User: The target is a bacterial endonuclease domain-containing protein, or possibly one domain of it: MNKKYIQVARKLRKELTPAEKLVWQHLRRKQLLGLKFRRQAPIGKYIVDFACFEKRLVIEIDGGQHAEDIKEKDEERDEFLRQQGFKVFRFWNVDVYKNIRGVLESVVDYLSLPSP
The starting design is a 91-residue minibinder: NEEEYALSPDEMELLGRLLNYMASTRNRRQKRALVRAFREFARENGLSVDPDDARAARRAVFGLSPRARHDILDRLVNALLEAEKEEKAAQ

The predicted pose of the binder on its target:
């Protein structure tokens, strides 16, 4: 990566929303089942909030604004991600704040299912 | 040659972070520089998106060609670095 890009990337790594920071605090350093998650991960033409490529898992944190317009585009995005083999979890900011344990348990429960 | 302009995964991540930062930063000098660069780029590429709406900006930018994505990444990086130089010169 270009030297200028590295400089700016270092500056910006702290610019997560509060909900994203809370989720990242539980995903970073492989602390969720020893799995590596990436933030702002590119998959095709989309950037997702968090991805585990090993398990083909995506976690999206949604603010709930522009519900009707965003819902249609989210469905198109989610269908593309599923066609690429990803499981997509979408959580509201509120659910992250109120129930981070439940958010993480949903992910862990999915990862505990038998492999095909 | 579209491969010549394709961004790496790390560069795509940086572009997403820059668009988030443009929408959310409280640094007025840096915000002004980023928004100006983004609006000029948007005009040239036919985008109609609010630079304060990070999700909309990311969706719009990431739907563009590899060349356009490389172009806006470079413009935002340069705008941010130049704004930082101006901040230091003013201190």
């Amino acid at each position: 990566m270009n030297k200028k890009y590295i400089q700016v990337a270092r500056k910006l790594r702290k610019e997560l929303t509060p909900a994203e920071k809370l989720v990242w605090q539980h995903l970073r350093r492989k602390q969720l089942l020893g799995l590596k998650f990436r933030r702002q991960a590119p998959i095709g033409k989309y950037i997702v909030d968090f991805a585990c490529f090993e398990k083909r898992l995506v976690i999206e944190i949604d603010g709930g604004q522009h519900a009707e317009d965003i819902k249609e585009k989210d469905e198109e995005r989610d269908e593309f991600l599923r066609q690429q083999g990803f499981k997509v979890f979408r959580f509201w900011n509120v659910d992250v704040y109120k129930n981070i344990r439940g958010v993480l348990e949903s992910v862990v429960d999915y990862l505990s299912l038998p492999s095909p | 040659n579209e491969e010549e302009y394709a961004l790496s995964p790390d560069e795509m991540e940086l572009l997403g972070r820059l668009l988030n930062y443009m929408a959310s930063t409280r640094n007025r000098r840096q915000k002004r520089a980023l928004v100006r660069a983004f609006r000029e780029f948007a005009r040239e590429n036919g985008l109609s998106v609010d630079p304060d709406d990070a999700r909309a900006a990311r969706r719009a930018v990431f739907g563009l060609s590899p060349r356009a994505r490389h172009d806006i990444l470079d413009r935002l990086v340069n705008a941010l670095l130049e704004a930082e130089k101006e901040e230091k010169a003013a201190q």
Where do they meet?

Model: The binder's helices 1 and 4 lie against the target's first helix, around Tyr5, Val8, Lys11 and Leu12. Binder helix 3 reaches the target's Ile47 and a charged patch containing Asp62, Asp74 and Arg77. Every structure and binding effect here is a prediction, however plausible, and none is measured.

User: The first trial makes the binder replacements R17M, L18V and R58K. What happens?

Model: Together they are predicted to strengthen binding. Binder Arg17 sits uncomfortably near target Arg39, whereas neutral Met17 nestles against the target's Ala9, Leu12 and Arg13. Binder Glu13 now forms salt bridges with target Arg13 and Arg39. Val18 keeps target Leu12 but loses Val8, and Lys58, unlike the arginine, engages target Gln40 and Ile47. Relief of charge repulsion may contribute, though no replacement is tested alone. All three are carried forward.

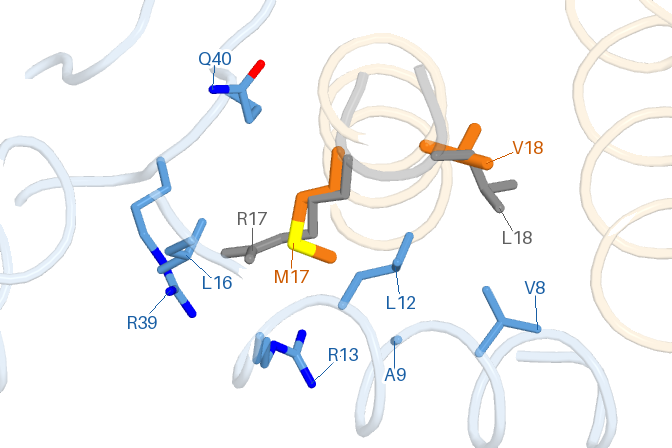
R17M and L18V near target Leu12, Arg13 and Arg39, with old side chains gray, new ones orange and target residues blue. Dashes in these pictures mark polar contacts in a single prediction; the description keeps to bonds found in a majority of the models.

User: What about G16L with R59S?

Model: The pair is computed to be unfavorable. Binder Gly16 only grazes target Gln40 and Ile47, while Arg59 rests on target Tyr46. Leucine may crowd the first spot and serine fall short at the second, but the variant cannot be placed reliably, so both ideas are guesses.

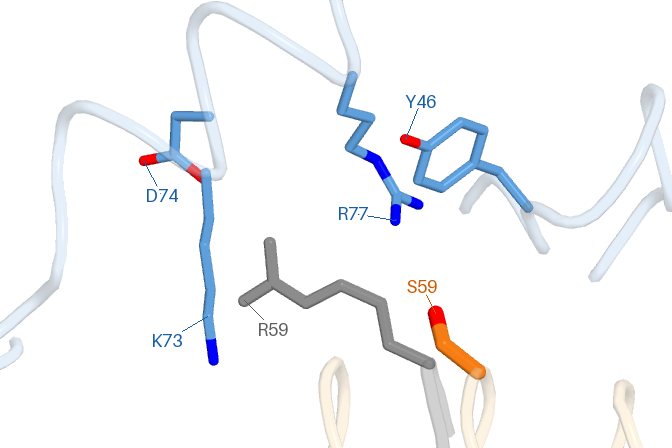
R59S with target Tyr46, Lys73, Asp74 and Arg77.

User: And E13W, M17F and L81Y?

Model: These aromatics are predicted to weaken binding. No trustworthy pose emerges, but tryptophan cannot make binder Glu13's salt bridges to target Arg13 and Arg39. Rigid rings may also fit poorly where Met17 and Leu81 meet the target's first helix.

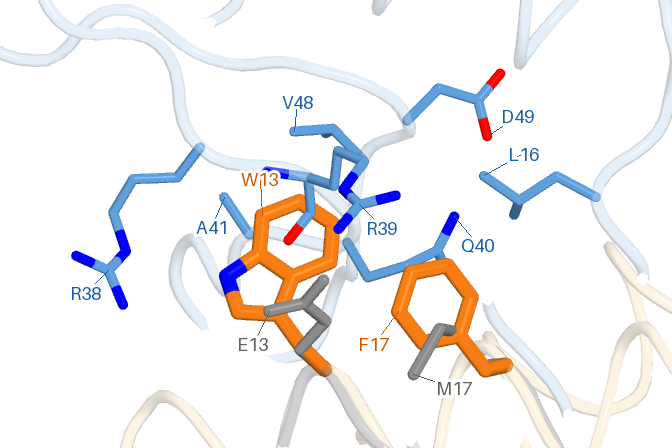
M17F and E13W, overlaid on the earlier design's pose, near target Leu16, Arg39 and Gln40.

User: How do F62N and L81W fare?

Model: They are predicted to strengthen binding greatly. Binder Phe62 simply leans on target Ile47. Asn62 keeps that contact, touches Lys45 and hydrogen-bonds to the backbone of Gly44, so a small amide seems suited to this loop's exposed backbone. In binder helix 4, Trp81 lies along target Lys4 and Gln7, and binder Met12 also picks up target Ile47. Both replacements join the best design so far, with their separate shares unknown.

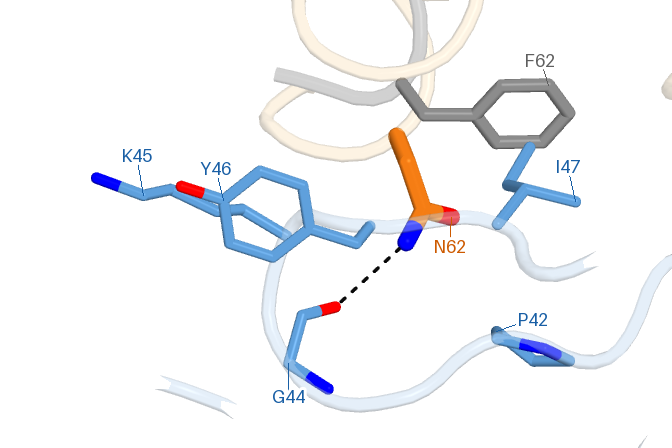
F62N beside target Gly44, Lys45, Tyr46 and Ile47.

User: What do V18F, K58F and N62W do?

Model: The computed effect is strongly unfavorable. With no dependable pose, the new contacts are unknown. The rings cannot reproduce the hydrogen bonds from binder Lys58 to target Gln40 and from Asn62 to the target backbone in the same way, and Phe18 may be too bulky beside target Leu12.

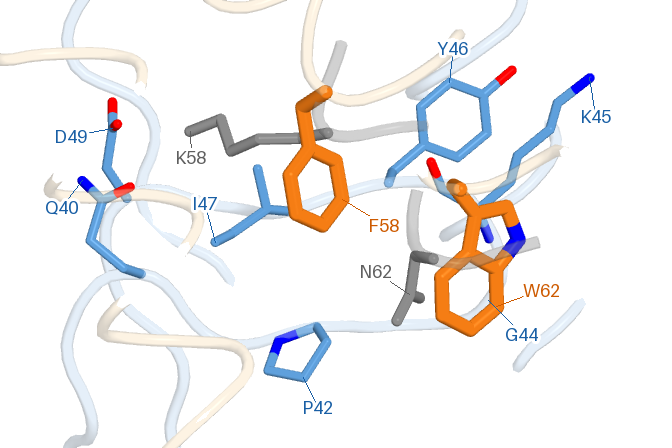
N62W and K58F around target Gln40, Gly44 and Ile47.

User: Suppose the replacements are M12L and E84R.

Model: Binding is predicted to weaken sharply. Binder Met12 spans target Pro42 and Ile47, but the shorter leucine reaches only Pro42. In helix 4, binder Glu84 pairs with target Lys11, and arginine turns that attraction into a meeting of positive charges. Either change could account for the decline.

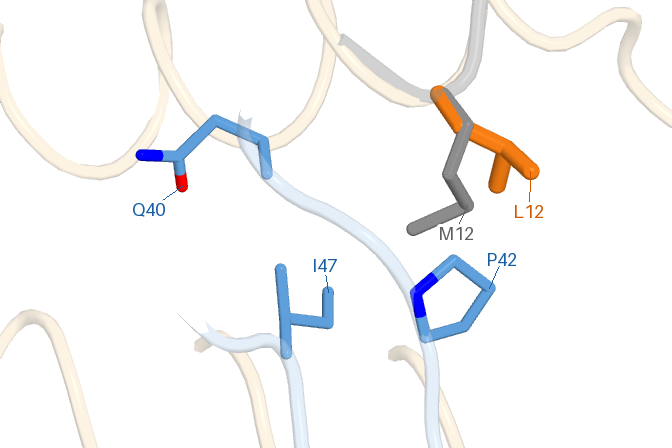
M12L with target Gln40, Pro42 and Ile47.

User: What comes of A6R, L14V and E84M?

Model: This set is computed to be favorable. Binder Val14 keeps target Tyr5 and Ala9 but gives up Val8, which binder Leu80 now touches. Met84 still lies along target Lys11 without the glutamate's salt bridge, suggesting that contact with the lysine's hydrocarbon stem can serve instead. Binder position 6, in a loop, makes no lasting contact before or after. The contacts do not clearly explain the gain, but all three replacements are kept.

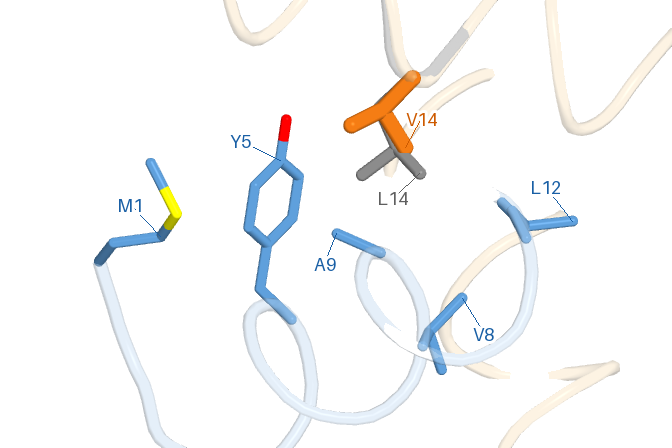
L14V with target Tyr5, Val8, Ala9 and Leu12.

User: How about R55N, R59D and N78Q?

Model: They are predicted to weaken binding considerably. Binder Arg55 forms salt bridges with target Glu60, Asp62 and Asp74, and asparagine loses them all. Asp59 swaps the arginine's bridge to target Glu76 for one to Arg77, while Gln78 preserves the hydrogen bond to target Lys4. Leaving the acidic cluster without a partner is the likeliest cost.

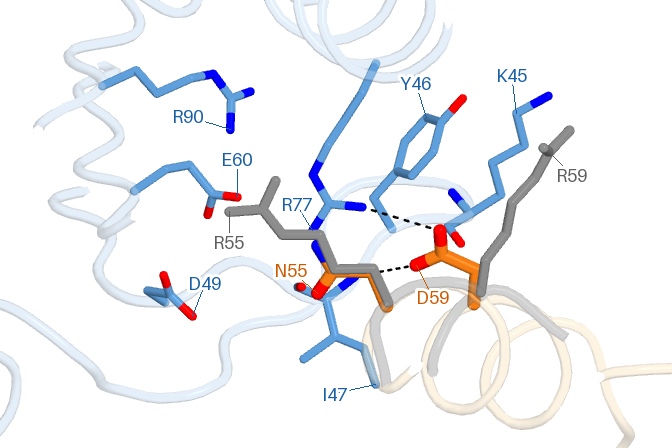
R55N and R59D among target Tyr46, Glu60, Arg77 and Arg90.

User: And Q30Y with K58A?

Model: That combination is computed to be highly unfavorable. Binder Tyr30, in helix 2, settles against target Lys11, which the glutamine hardly reaches. Ala58 still touches target Ile47 but lacks the lysine's hydrogen bond to Gln40. That loss may matter, although the tyrosine is not cleared.

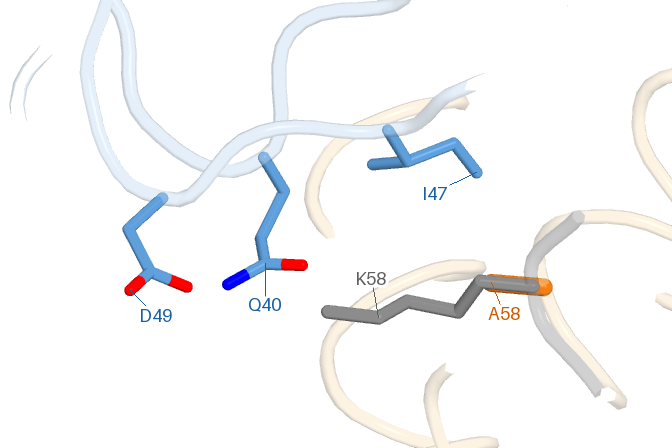
K58A with target Gln40, Ile47 and Asp49.

User: What is the result of V18L, R59Y and L80D?

Model: A large weakening of binding is predicted. Binder Leu18 touches target Leu12 just as valine does. Tyr59 stays against target Lys45 and Tyr46 but forfeits the salt bridge to Glu76. Asp80 gains a bridge to target Lys11, yet loses Leu12 and puts a charge beside Val8. Shedding water from a carboxylate on this greasy surface plausibly costs more than the bridge returns.

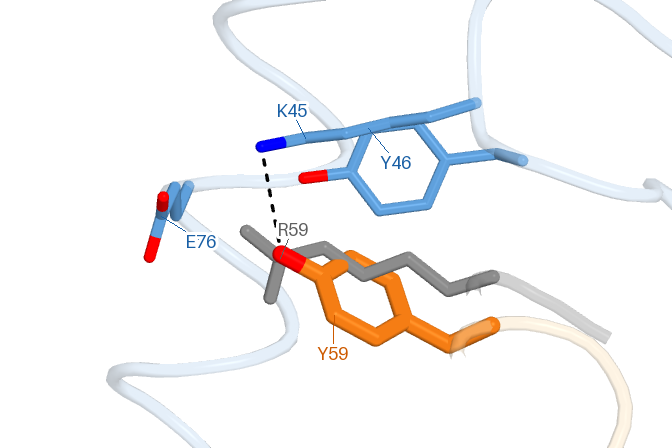
R59Y with target Lys45, Tyr46 and Glu76.

User: What happens with M17Q, N62F and W81L?

Model: These are computed to be very unfavorable. Binder Gln17 keeps target Leu12 but loses Arg13 and Leu16. The other two restore starting residues. Phe62 adds contact with target Pro42 but cannot make the asparagine's backbone hydrogen bonds, which now involve Gly44 and Tyr46. Leu81 touches the same target residues as tryptophan, so the contacts point more toward positions 17 and 62.

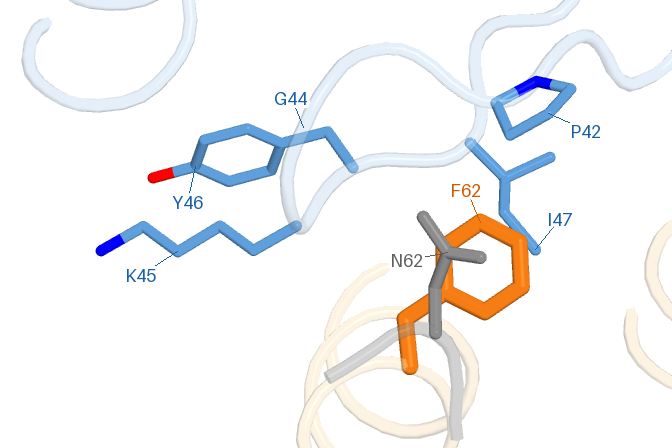
N62F beside target Pro42, Gly44, Tyr46 and Ile47.

User: And if N62F and W81L come with M17R?

Model: Binding is again predicted to weaken greatly, and the binder shifts on the target. Binder Arg17 hydrogen-bonds to the backbone of target Arg13 but brings its charge near both Arg13 and Arg39, and binder Glu13 loses its bridge to Arg13. Phe62 retains only target Ile47, while Leu81 keeps its neighbors. The repulsion looks costly, but the two shared reversions could explain much of both results.

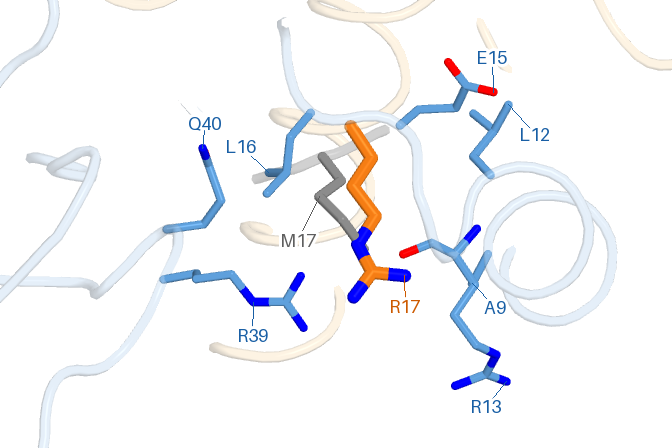
M17R near target Leu12, Arg13, Leu16 and Arg39.

User: What about E13Y, G16T and N62L?

Model: The trio is computed to be markedly unfavorable, and no pose is reliable enough to read. Tyrosine removes the charge binder Glu13 offers target Arg13 and Arg39, and leucine lacks Asn62's hydrogen-bonding amide. Threonine adds bulk where binder Gly16 just brushes target Gln40, with unknown effect.

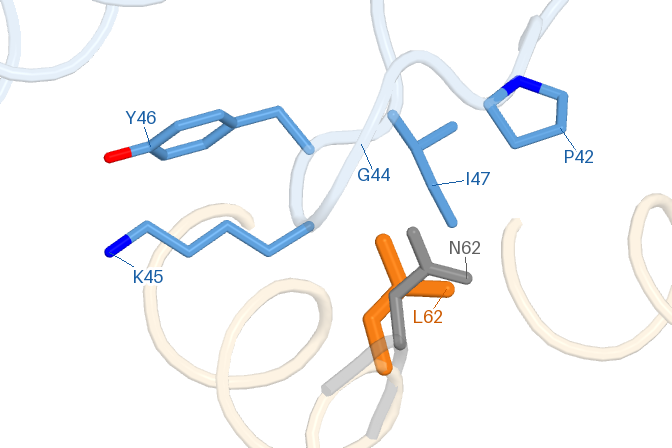
N62L beside target Gly44, Lys45, Tyr46 and Ile47.

User: How does the design respond to V14W and R55Y?

Model: Its predicted binding weakens substantially. Binder Trp14 adds target Met1 to the valine's contacts, but neighboring Glu13 and Met17 both lose target Arg13, perhaps disturbed by the larger ring. Tyr55 rests against target Arg77 without bridging Glu60, Asp62 or Asp74. As with asparagine, a neutral residue seems a poor partner for these acids.

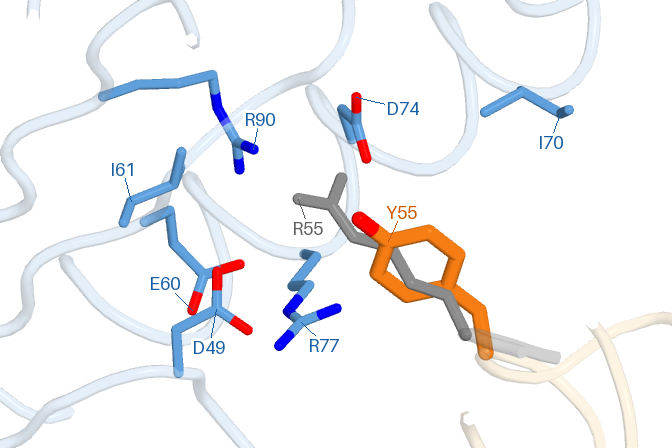
R55Y among target Glu60, Asp74, Arg77 and Arg90.

User: What of V14L with M17I?

Model: They are computed to be unfavorable. Binder Leu14 touches target Tyr5 and Ala9 as valine does. Ile17 retains target Leu12 and Leu16 but misses Arg13, so methionine's unbranched reach may matter in addition to its hydrophobicity.

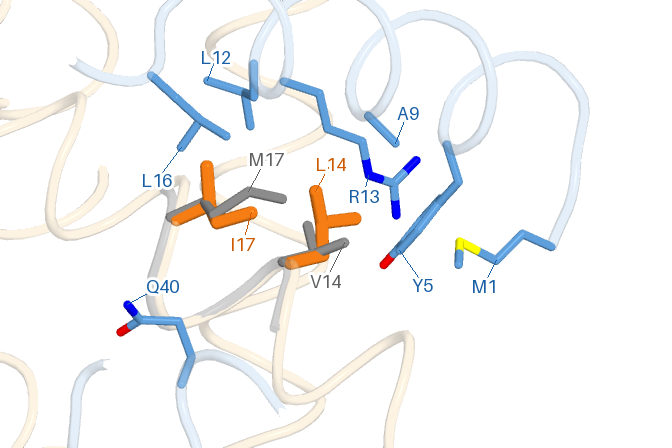
M17I and V14L with target Tyr5, Ala9, Leu12, Arg13 and Leu16.

User: And N20H with M84A?

Model: This pair is predicted to weaken binding a great deal. Binder position 20 remains marginal, skimming target Glu20 and Gln40 as asparagine and Thr17 as histidine. Ala84 is too short to reach target Lys11, and binder Asp53 also loses its salt bridge to target Lys73. Losing the methionine's contact is a plausible cause.

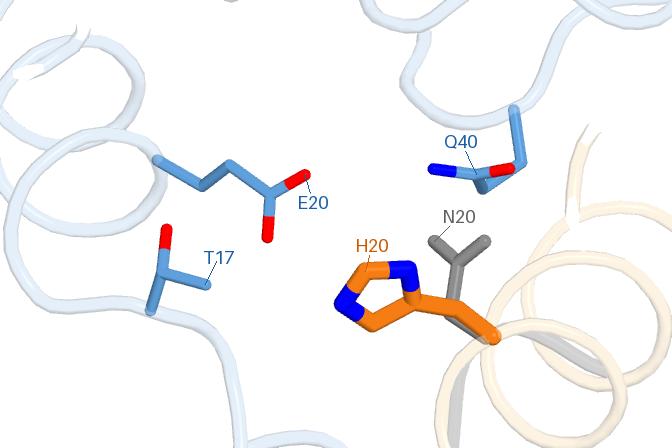
N20H with target Thr17, Glu20 and Gln40.

User: What follows from M17A, Y21F and M84K?

Model: The computed outcome is strongly unfavorable. Binder Ala17 reaches only target Leu12, giving up Arg13 and Leu16. Phe21 preserves the tyrosine's contacts with target Lys11, Leu12 and Glu15. Lys84 still touches target Lys11 but, like arginine, sets a positive charge beside it. Positions 17 and 84 are the likelier causes.

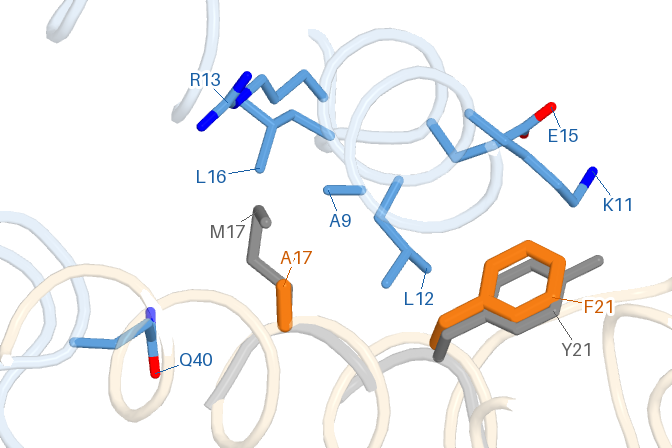
Y21F and M17A with target Lys11, Leu12, Glu15 and Leu16.

User: How about V14F, N20Y and Y21V?

Model: Much weaker binding is predicted, with no credible placement of the binder. Phenylalanine may crowd the space binder Val14 fills by target Tyr5 and Ala9, and valine probably cannot cover target Lys11, Leu12 and Glu15 as Tyr21 does. The effect of tyrosine at peripheral position 20 is unclear.

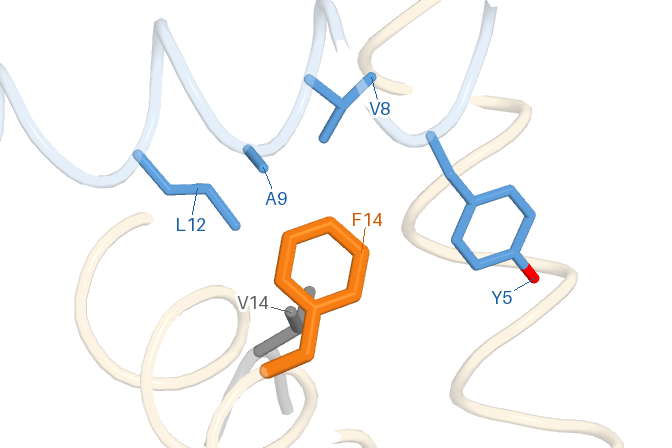
V14F with target Tyr5, Val8, Ala9 and Leu12.

User: What do V14L, Q30E and K58R give?

Model: They are computed to be highly unfavorable, despite new salt bridges from binder Glu30 to target Lys11 and from Arg58 to target Asp49. Arg58 also hydrogen-bonds to the backbone of target Ile47, but it abandons Gln40 and approaches the positive Arg77. Leu14 keeps the valine's contacts, while binder Leu80 loses target Val8. Those losses may outweigh the added charge pairs.

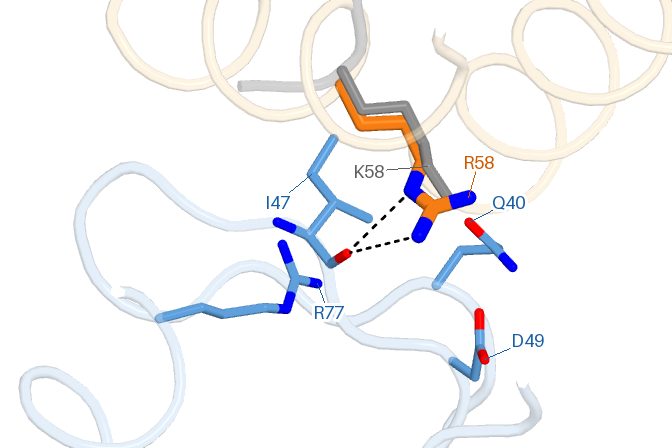
K58R with target Gln40, Ile47, Asp49 and Arg77.

User: Which design is best overall, and what does this target want from a binder?

Model: The best carries A6R, L14V, R17M, L18V, R58K, F62N, L81W and E84M. It is predicted to bind far more strongly than the start, with a confidently modelled interface.
Its sequence is: NEEEYRLSPDEMEVLGMVLNYMASTRNRRQKRALVRAFREFARENGLSVDPDDARAAKRAVNGLSPRARHDILDRLVNALWEAMKEEKAAQ

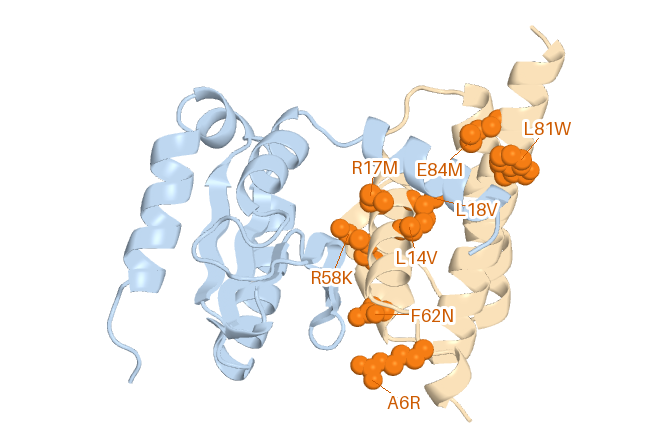
The final complex, with the target pale blue, the binder pale orange and side chains that differ from the start as orange spheres.

Since the replacements come in groups, preferences at single positions are inferences. Along the target's first helix, the predictions favor a fitted hydrophobic surface: compact valines at binder positions 14 and 18, flexible Met17 across target Leu12, Arg13 and Leu16, and a ring at 21. Binder Val77, Leu80, Trp81 and Met84 cover the target from Lys4 to Leu12.

Elsewhere they favor well-placed polar groups: binder Glu13 for target Arg13 and Arg39, Arg55 for Glu60, Asp62 and Asp74, and Arg59 for Glu76. Binder Lys58 reaches target Gln40, Asn62 hydrogen-bonds to the backbone at Gly44 and Tyr46, and Met12 spans Pro42 and Ile47.

The predictions argue against positive charges at binder positions 17 and 84, an acid at 80, bulky rings at 13, 14, 17, 18, 58 and 62, and shortening the side chains that reach across the interface. A new salt bridge is not favored when it comes with the loss of these contacts.